Client: Which surface of the target does the binder cover?

Consultant: A mostly helical patch, formed by the N-terminal region and a later stretch rich in aromatic residues. The target is a HigA family addiction module antidote protein from the Terrabacteria group, and the binder is a nanobody. All structures and binding outcomes here come from computation, not from experiment.

Client: Here are the sequences, each numbered sequentially, with no antibody numbering scheme.

Target: MNIMANIRRFHPGMYIKETLEAMEMTAREFSARTGIYERTLSAIINGNEDITFDIAYKLSLYFYNSVNYWTNLQNQYNLYTYEIESEKEL

Starting nanobody: QVQLVESGGGLVQPGGSLRLSCVDSRSLFIFGIRNWYRQAPGKERELVAALFGLRNTDYADSVKGRFTISRDNAKNTVYLQMRDLKPEDTAVYYCNLVFLVGPEEDPWGQGTQVTVSS

Folding the sequences together gives this model.
């Protein structure tokens, strides 16, 4: 089992969605607290939109972690999906 | 102060069951992977089960179908349910939190001993 390989297969929005669920916090409340628009937040949570620098900054302020934490997590997911798609192009 | 406390180990016969517990007093705001590792005498510590967020799991091949990782958010507890135990499962079991990216994993606790013998 390779824990780092498994980390990469999940869009970062999955962790955000599950954290909000565990906190019993609505997307609307999280949107208000972070300044991330509800529509953007919903797209990220569903894996349909990347975490941009602007979003990473807002998340980092709320969670007291670095901007790079979020951008690196997104980049690892994007690299993983690129590698999977490249393996199919034969 | 973060403190992971493992419990629930013991002596059990082959084919038996145990449920290990890992209490983490931290809130659920920490993004990460909750894990169970084990270390048998004279061997390296090995990853046994991982819980990514609330529900997504993965297991070492040697325990698939026999072990189940889960969590109870109300109790801040992560479980490892072990069934059909074998002598080769004998080890000290540790839980920890691995951050998804960035600085640190938690320091190791004392663990909980599981001994499978007749």
């Amino acid at each position: 089992m390779n824990i780092m390989a498994n980390i990469r297969r999940f869009h970062p929005g999955m962790y955000i969605k599950e954290t909000l669920e565990a906190m019993e916090m609505t997307a609307r409340e999280f949107s208000a607290r972070t300044g991330i628009y509800e529509r953007t937040l919903s797209a990220i949570i569903n894996g349909n939109e990347d975490i941009t620098f602007d979003i990473a900054y807002k998340l980092s302020l709320y969670f007291y972690n670095s901007v790079n934490y979020w951008t690196n997590l997104q980049n690892q997911y994007n690299l993983y999906t690129y590698e999977i798609e490249s393996e199919k192009e034969l | 102060q973060v403190q992971l406390v493992e419990s629930g180990g013991g002596l059990v016969q082959p084919g038996g069951s145990l449920r290990l517990s890992c209490v983490d007093s931290r809130s659920l705001f920490i993004f990460g992977i909750r894990n169970w590792y084990r270390q048998a005498p004279g061997k390296e510590r090995e990853l046994v089960a991982a819980l990514f967020g609330l529900r997504n799991t993965d297991y070492a091949d040697s325990v698939k179908g026999r072990f189940t990782i889960s969590r109870d958010n109300a109790k801040n507890t992560v479980y490892l349910q072990m069934r059909d135990l074998k002598p080769e499962d004998t080890a000290v079991y540790y839980c920890n939190l691995v951050f998804l990216v960035g600085p640190e994993e938690d320091p190791w606790g004392q663990g909980t001993q599981v001994t499978v013998s007749s």

What does I to L at position 33 of the binder do?

Consultant: It is predicted to be tolerated, with no real gain. In CDR1, either side chain packs against target I3 and I7, as suits two similarly sized hydrophobes, though nearby contacts rearrange. The starting design remains the parent sequence, the best so far, on which the next round builds.

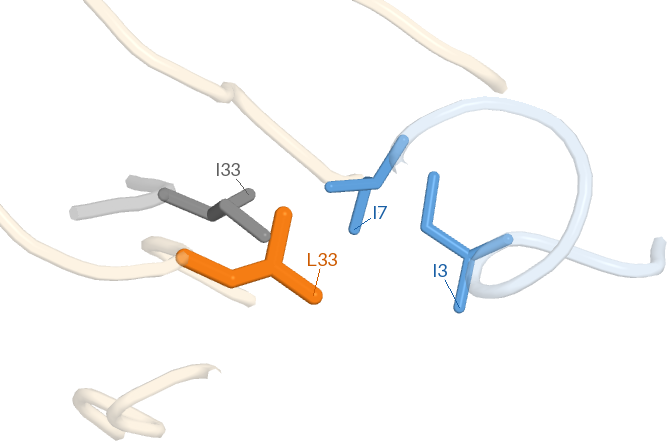
I to L at position 33 beside target I3 and I7, with the old side chain gray, the new one orange and target residues blue. Only one of the repeated predictions is pictured each time, with dashes for its possible hydrogen bonds; the description keeps to bonds found in a majority of the models.

Client: What about A to P at position 50 with D to E at position 58?

Consultant: Predicted binding is reduced. In the parent's CDR2, A50 grazes target M1, while D58 rests on M1 and hydrogen-bonds to target N6. The variant cannot be placed reliably. Proline may strain the backbone, or the longer glutamate may misalign that bond.

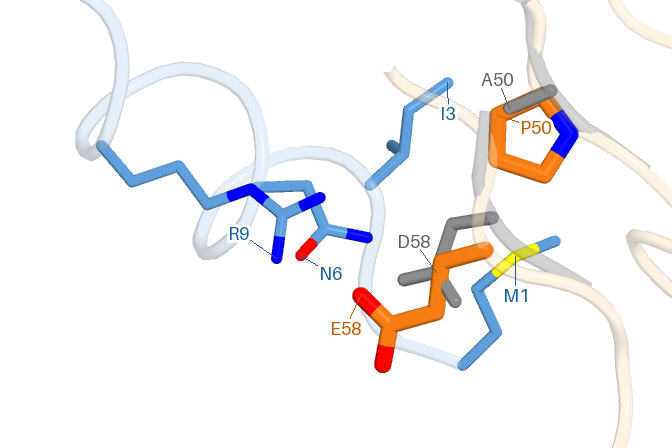
A to P at position 50 and D to E at position 58, overlaid on the earlier pose, near target M1, I3, N6 and R9.

Client: And F to W at position 31 with L to V at position 54?

Consultant: That pair is expected to hurt. Binder F31 lies against target Y15, T19, F63, Y69 and W70, while L54 touches target E18, E21 and A22 and bonds to E18 through its backbone. With no dependable pose for the variant, neither the larger ring nor the shorter branch can be singled out.

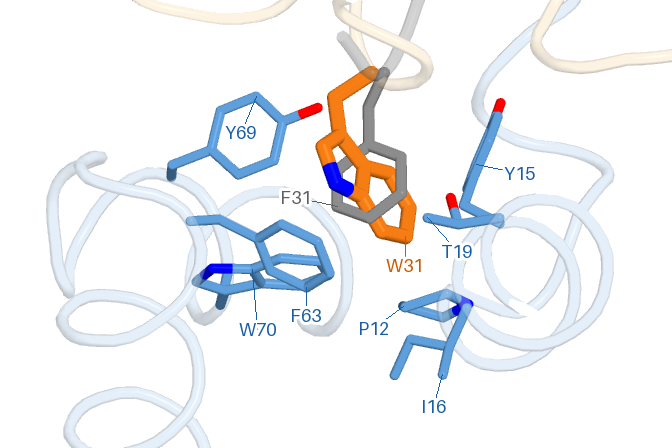
F to W at position 31, among target Y15, T19, F63, Y69 and W70.

Client: How do G to V at position 53 and T to Y at position 57 fare?

Consultant: Predicted binding is weaker. Both sit in CDR2, where G53 skims target Y15 and E18, and T57 just reaches target R9. The new arrangement is uncertain, but light contact need not mean spare room for larger residues.

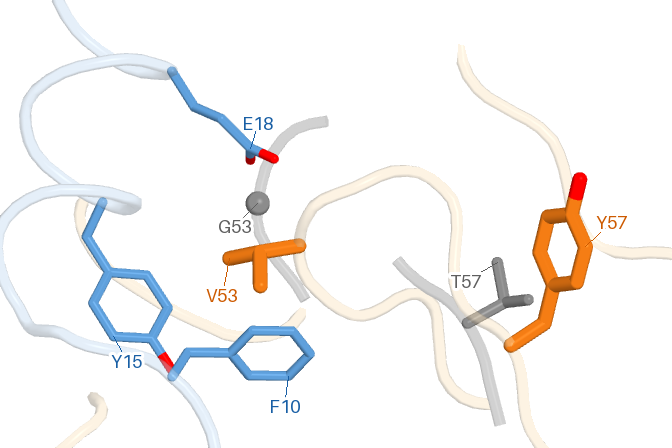
G to V at position 53 and T to Y at position 57, with target F10, Y15 and E18.

Client: Suppose we take L to K at position 54 and V to L at position 101?

Consultant: Together they are predicted to diminish binding. Lysine looks complementary to target E18 and E21, but replaces a leucine that packs there. In CDR3, V101 contacts target Y69, N72 and L73. No trustworthy pose emerges to show what either replacement does.

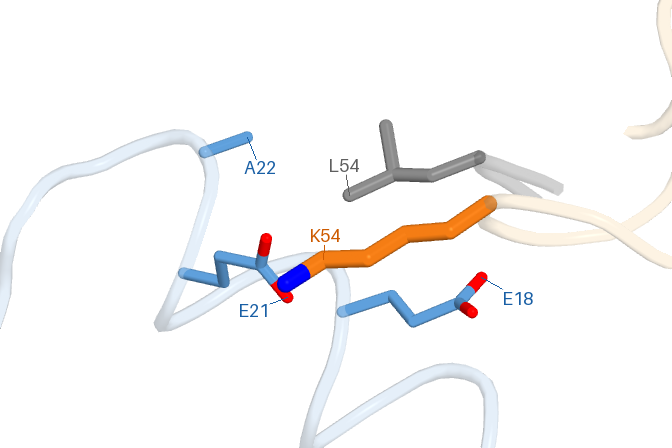
L to K at position 54, overlaid on the earlier pose, beside target E18, E21 and A22.

Client: What happens with F to I at position 31 and N to R at position 56?

Consultant: Predicted binding is improved, and this becomes the parent sequence. The pose shifts. Binder I31 leaves the aromatic cluster that F31 occupied, lying against target E18, T19 and A22 with a backbone hydrogen bond to T19. Binder I30 picks up target F63, and binder F29 reaches A22.

Binder R56 keeps asparagine's contact with target F10, adds M14 and forms a salt bridge to E18. A better-seated CDR1 and the new charge pair are both plausible contributors.

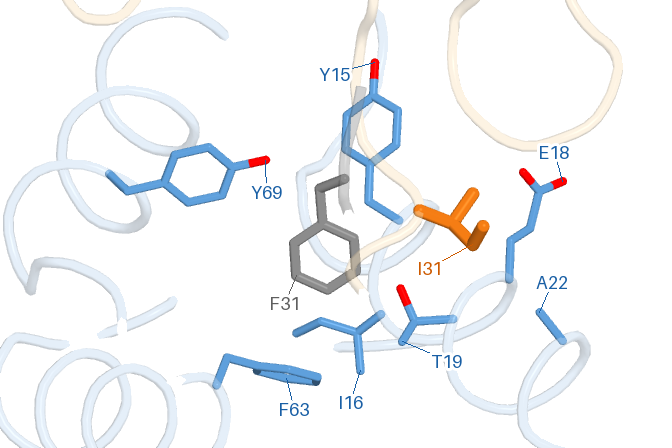
F to I at position 31, with target Y15, E18, T19, A22, F63 and Y69.

Client: From there, what of I to Q at position 31 and V to W at position 101?

Consultant: Predicted binding is essentially unchanged, so the parent sequence stays. The pose moves again, with binder Q31 giving up the T19 region to hydrogen-bond with target N65 and, through backbone, Y69. Where V101 touched only target Y69, tryptophan also covers M4, N72, L73 and Q76. Those gains may offset the packing lost by binder F29, I30 and I33.

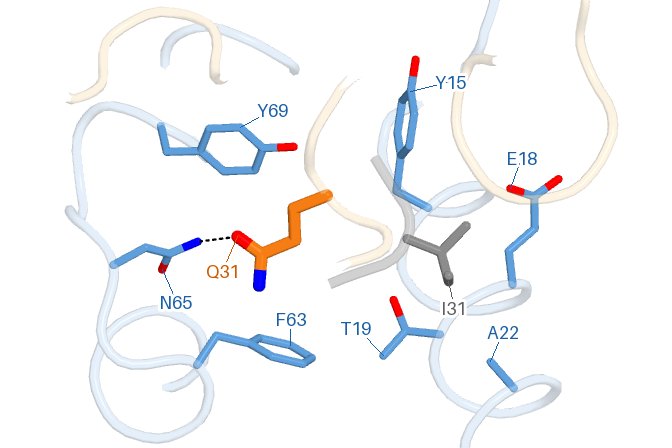
I to Q at position 31, with target E18, T19, A22, N65 and Y69.

Client: What does G to A at position 53 do alone?

Consultant: It is predicted to be very damaging. Glycine only brushes target Y15 and E18, yet adding a methyl leaves no convincing pose. The loop may need glycine's backbone freedom or its lack of bulk, which would also fit the earlier valine result.

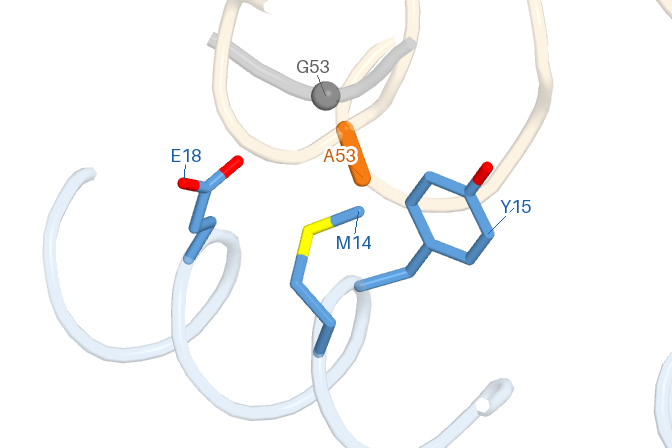
G to A at position 53, overlaid on the earlier pose, near target M14, Y15 and E18.

Client: And I to D at position 30 with Y to T at position 59?

Consultant: Predicted binding is far weaker, and the variant's placement is unresolved. Binder I30 nestles against target F63, N65 and W70, whereas Y59 hardly reaches target I3. Burying a charge among aromatic rings is a likely cost, though the threonine could contribute.

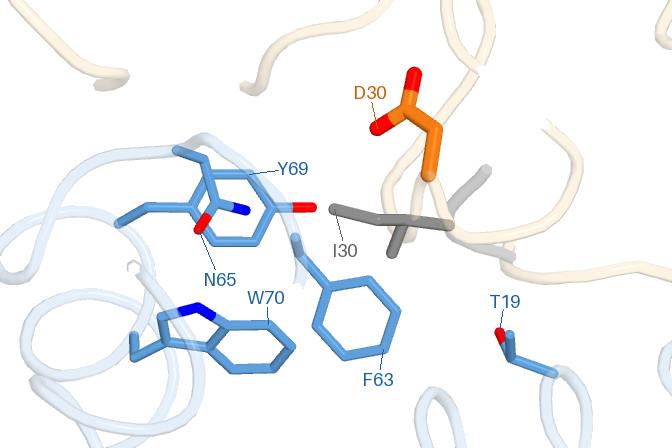
I to D at position 30, near target F63, N65, Y69 and W70.

Client: How about I to L at position 31 with A to P at position 50?

Consultant: These are expected to hurt badly. Binder I31 fits against target E18, T19 and A22, and A50 grazes target I3. Without a reliable new pose, altered branching and a constrained backbone both remain suspects. Proline here has now appeared in two weaker variants, but never alone.

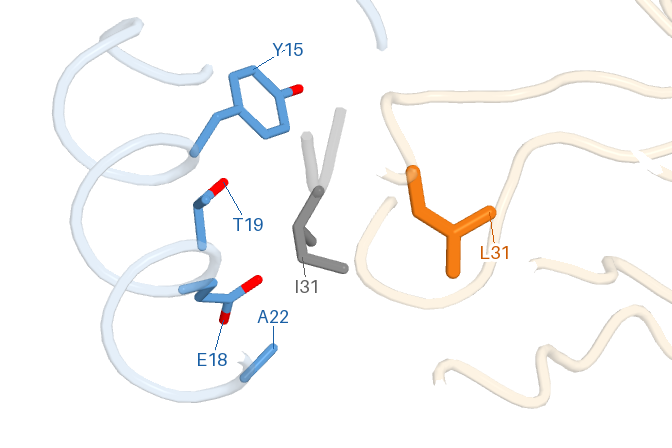
I to L at position 31, overlaid on the earlier pose, beside target Y15, E18, T19 and A22.

Client: What about G to A at position 32?

Consultant: Predicted binding is sharply reduced. This CDR1 glycine makes only glancing contact with target Y15 and Y69, and the alanine variant finds no clear placement. I infer that the loop needs a very tight fit or an unusual backbone shape here.

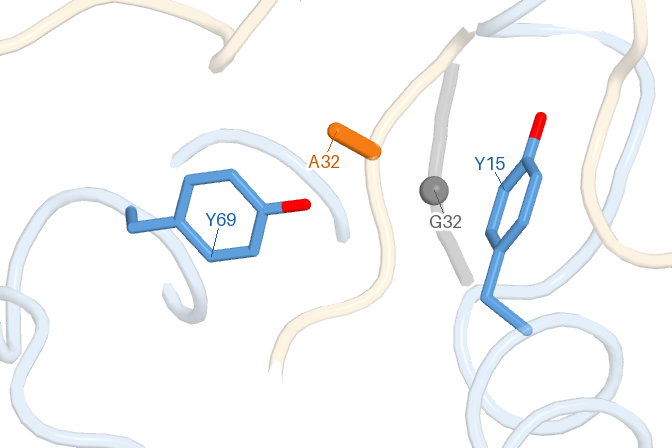
G to A at position 32, near target Y15 and Y69.

Client: And F to I at position 99?

Consultant: That is predicted to diminish binding greatly. Binder F99, in CDR3, leans on target M4, and the isoleucine version has no credible pose. The flat ring may suit the flexible methionine or support its own loop, but the contacts alone hardly explain so large an effect.

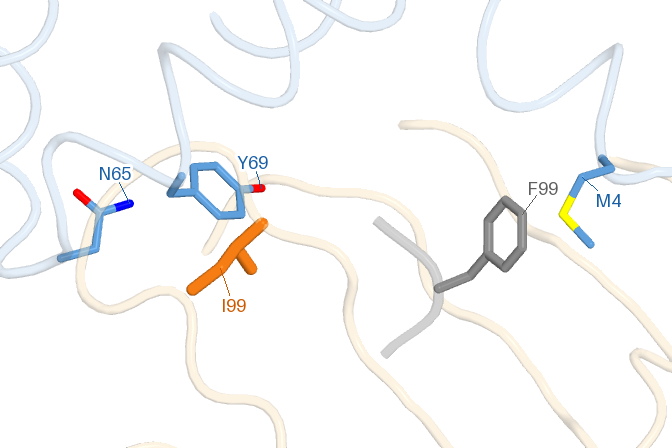
F to I at position 99, overlaid on the earlier pose, with target M4, N65 and Y69.

Client: What comes of R to Y at position 55 and R to N at position 56?

Consultant: The pair is predicted to be advantageous and is carried forward. Binder R55 had salt bridges to target E18 and E21, whereas tyrosine packs against E18 and hydrogen-bonds to E21. Position 56 returns to asparagine, keeping target F10 but losing M14 and its own bridge to E18.

So these salt bridges are dispensable. Exposed charge pairs compete with water, and a ring covering glutamate's carbon chain may serve better, although neither mutation is isolated.

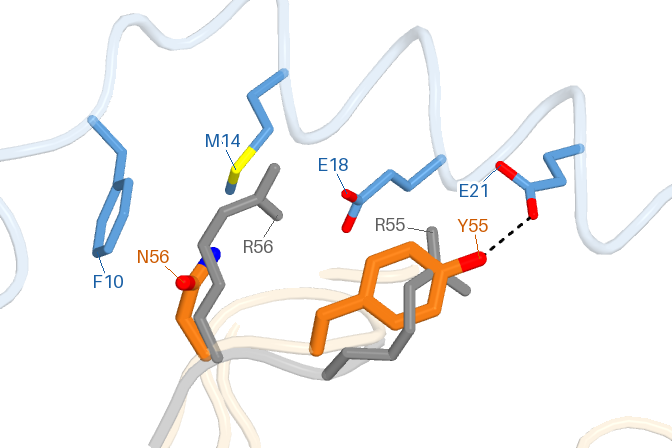
R to Y at position 55 and R to N at position 56, with target F10, M14, E18 and E21.

Client: How does the new parent sequence take L to R at position 28 and I to E at position 30?

Consultant: Predicted binding is much weaker. Binder L28 lightly touches target Y62, and I30 sits against target F63, Y69 and W70. The variant's pose is undetermined. As with aspartate, an acid at position 30 probably suits those rings poorly, but again a second mutation clouds the cause.

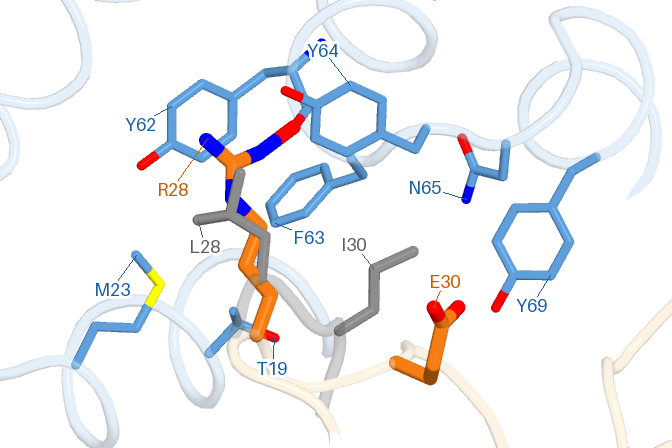
L to R at position 28 and I to E at position 30, near target Y62, F63 and Y69.

Client: What about L to I at position 100?

Consultant: It is expected to hurt. Binder L100 only skirts target N72, L73 and Q76 in this parent, while isoleucine packs against target I7 and L73, and binder V101 regains target Y69. The contacts look richer, so they do not explain the outcome.

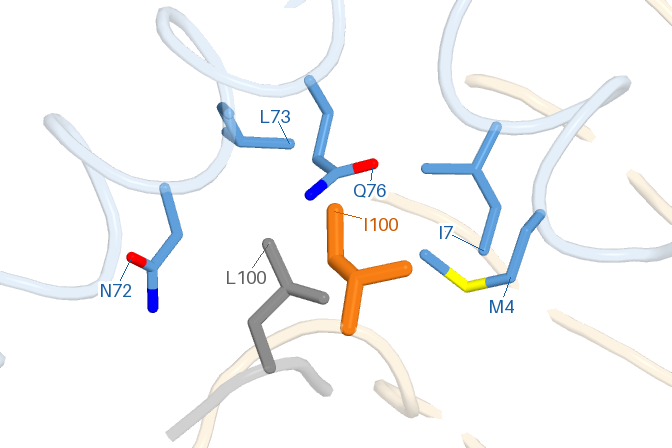
L to I at position 100, with target I7, N72, L73 and Q76.

Client: And F to I at position 52?

Consultant: This mutation is predicted to boost binding and joins the parent sequence. In CDR2, isoleucine keeps phenylalanine's contacts with target I7, F10 and Y15 but drops N6. Binder A50 now reaches target I7, and V101 meets Y69. The smaller hydrophobe may let neighboring residues settle closer.

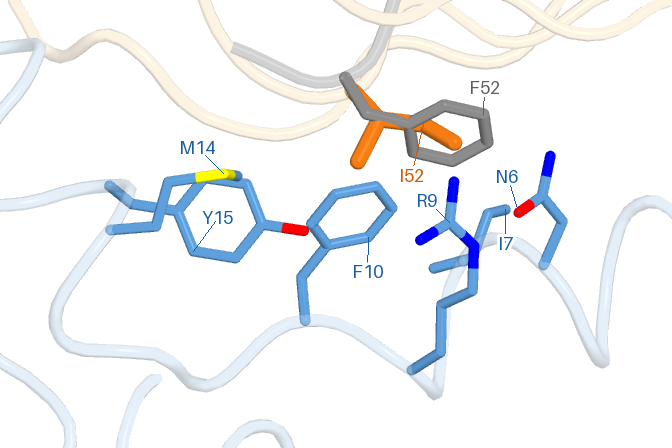
F to I at position 52, with target N6, I7, F10 and Y15.

Client: What does I to F at position 31 do in this background?

Consultant: Predicted binding is greatly reduced. The restored phenylalanine touches target T19 but loses isoleucine's backbone bond and its packing on E18 and A22. Binder F29 also loses target A22, and I30 loses F63 and Y69. This single mutation shows that position 31 itself matters, probably by seating the surrounding loop.

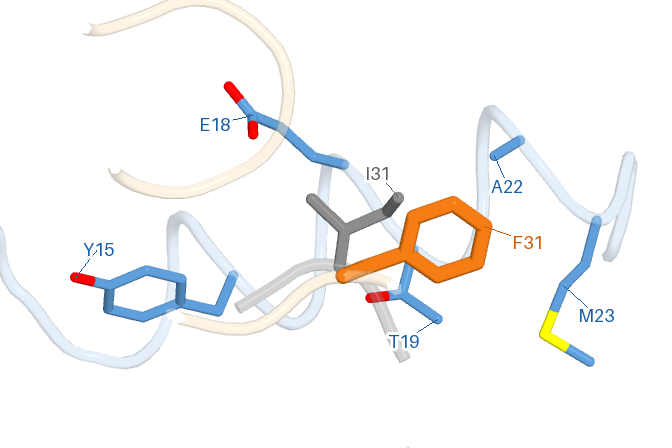
I to F at position 31, beside target E18, T19, A22 and M23.

Client: And I to L at position 31 with G to A at position 32?

Consultant: The combination is predicted to be highly damaging. Binder L31 merely brushes target Y15, T19 and Y69, without isoleucine's backbone bond, and A32 keeps no stable contact. Binder L100 also loses its backbone bond to target N72. Alanine alone was already very costly in an earlier parent, so leucine's share is unclear.

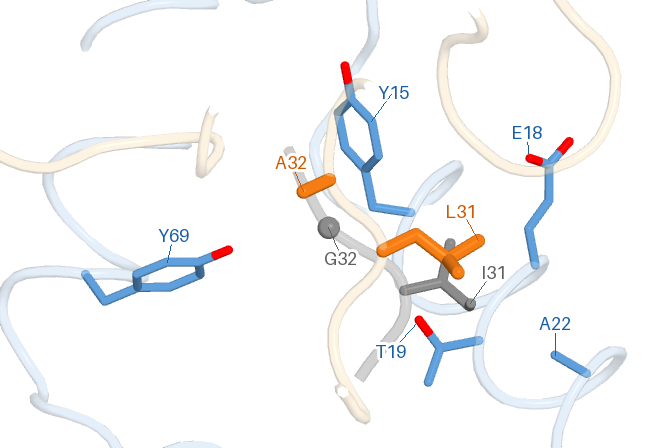
I to L at position 31 and G to A at position 32, with target Y15, T19, A22 and Y69.

Client: What about I to F at position 33?

Consultant: Predicted binding is far weaker. Both side chains contact target I7 and Y15, but with phenylalanine, binder F29 comes away from target A22 and M23. Since leucine was tolerated in the starting design, the ring's bulk may be displacing CDR1.

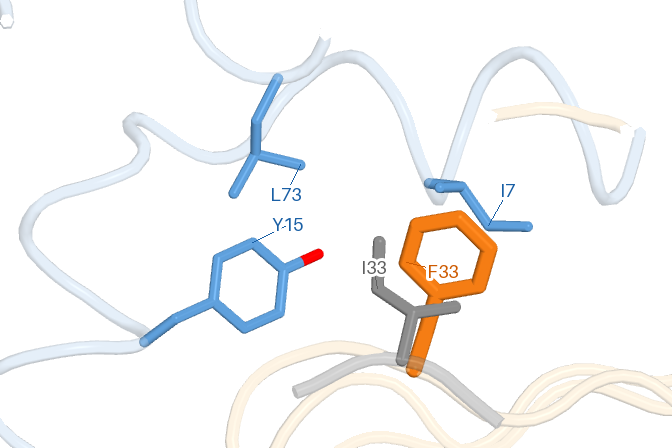
I to F at position 33, near target I7, Y15 and L73.

Client: Which design is best overall?

Consultant: The one carrying F to I at position 31, F to I at position 52 and R to Y at position 55. Its predicted binding is far stronger than the starting design's, with a confidently modelled interface.

Final nanobody: QVQLVESGGGLVQPGGSLRLSCVDSRSLFIIGIRNWYRQAPGKERELVAALIGLYNTDYADSVKGRFTISRDNAKNTVYLQMRDLKPEDTAVYYCNLVFLVGPEEDPWGQGTQVTVSS

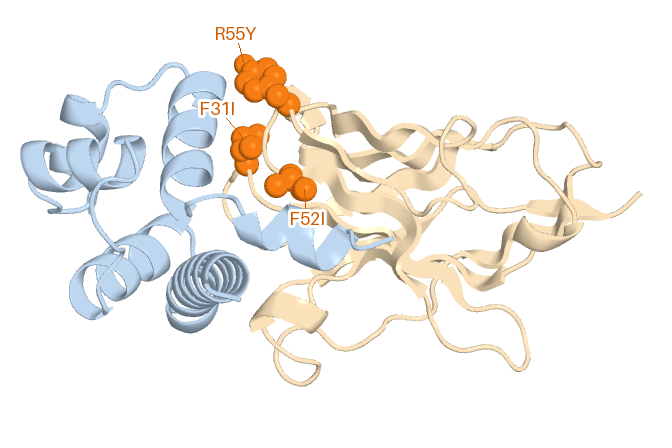
The final complex, with the target pale blue, the binder pale orange and side chains that differ from the start as orange spheres.

Client: So what does this target want from a binder?

Consultant: The predictions favor compact hydrophobic side chains at the center: binder I31 against target E18, T19 and A22, with its backbone bond to T19, and binder I33 and I52 against target I7 and Y15. Around them, binder F29 covers target A22 and M23, and I30 meets the F63, Y69 and W70 rings.

At target E18 and E21, the favored design uses binder L54 and Y55 for packing and hydrogen bonds, without salt bridges. Binder D58 bonds to target N6, while F99 covers target M4 and I7, and L100 lies along Y69, N72 and L73.

The predictions argue for keeping glycine at binder positions 32 and 53, and against phenylalanine at 31, 33 or 52 and isoleucine at 99 or 100. Acids at 30 and proline at 50 also look best avoided, though that evidence comes only from paired mutations.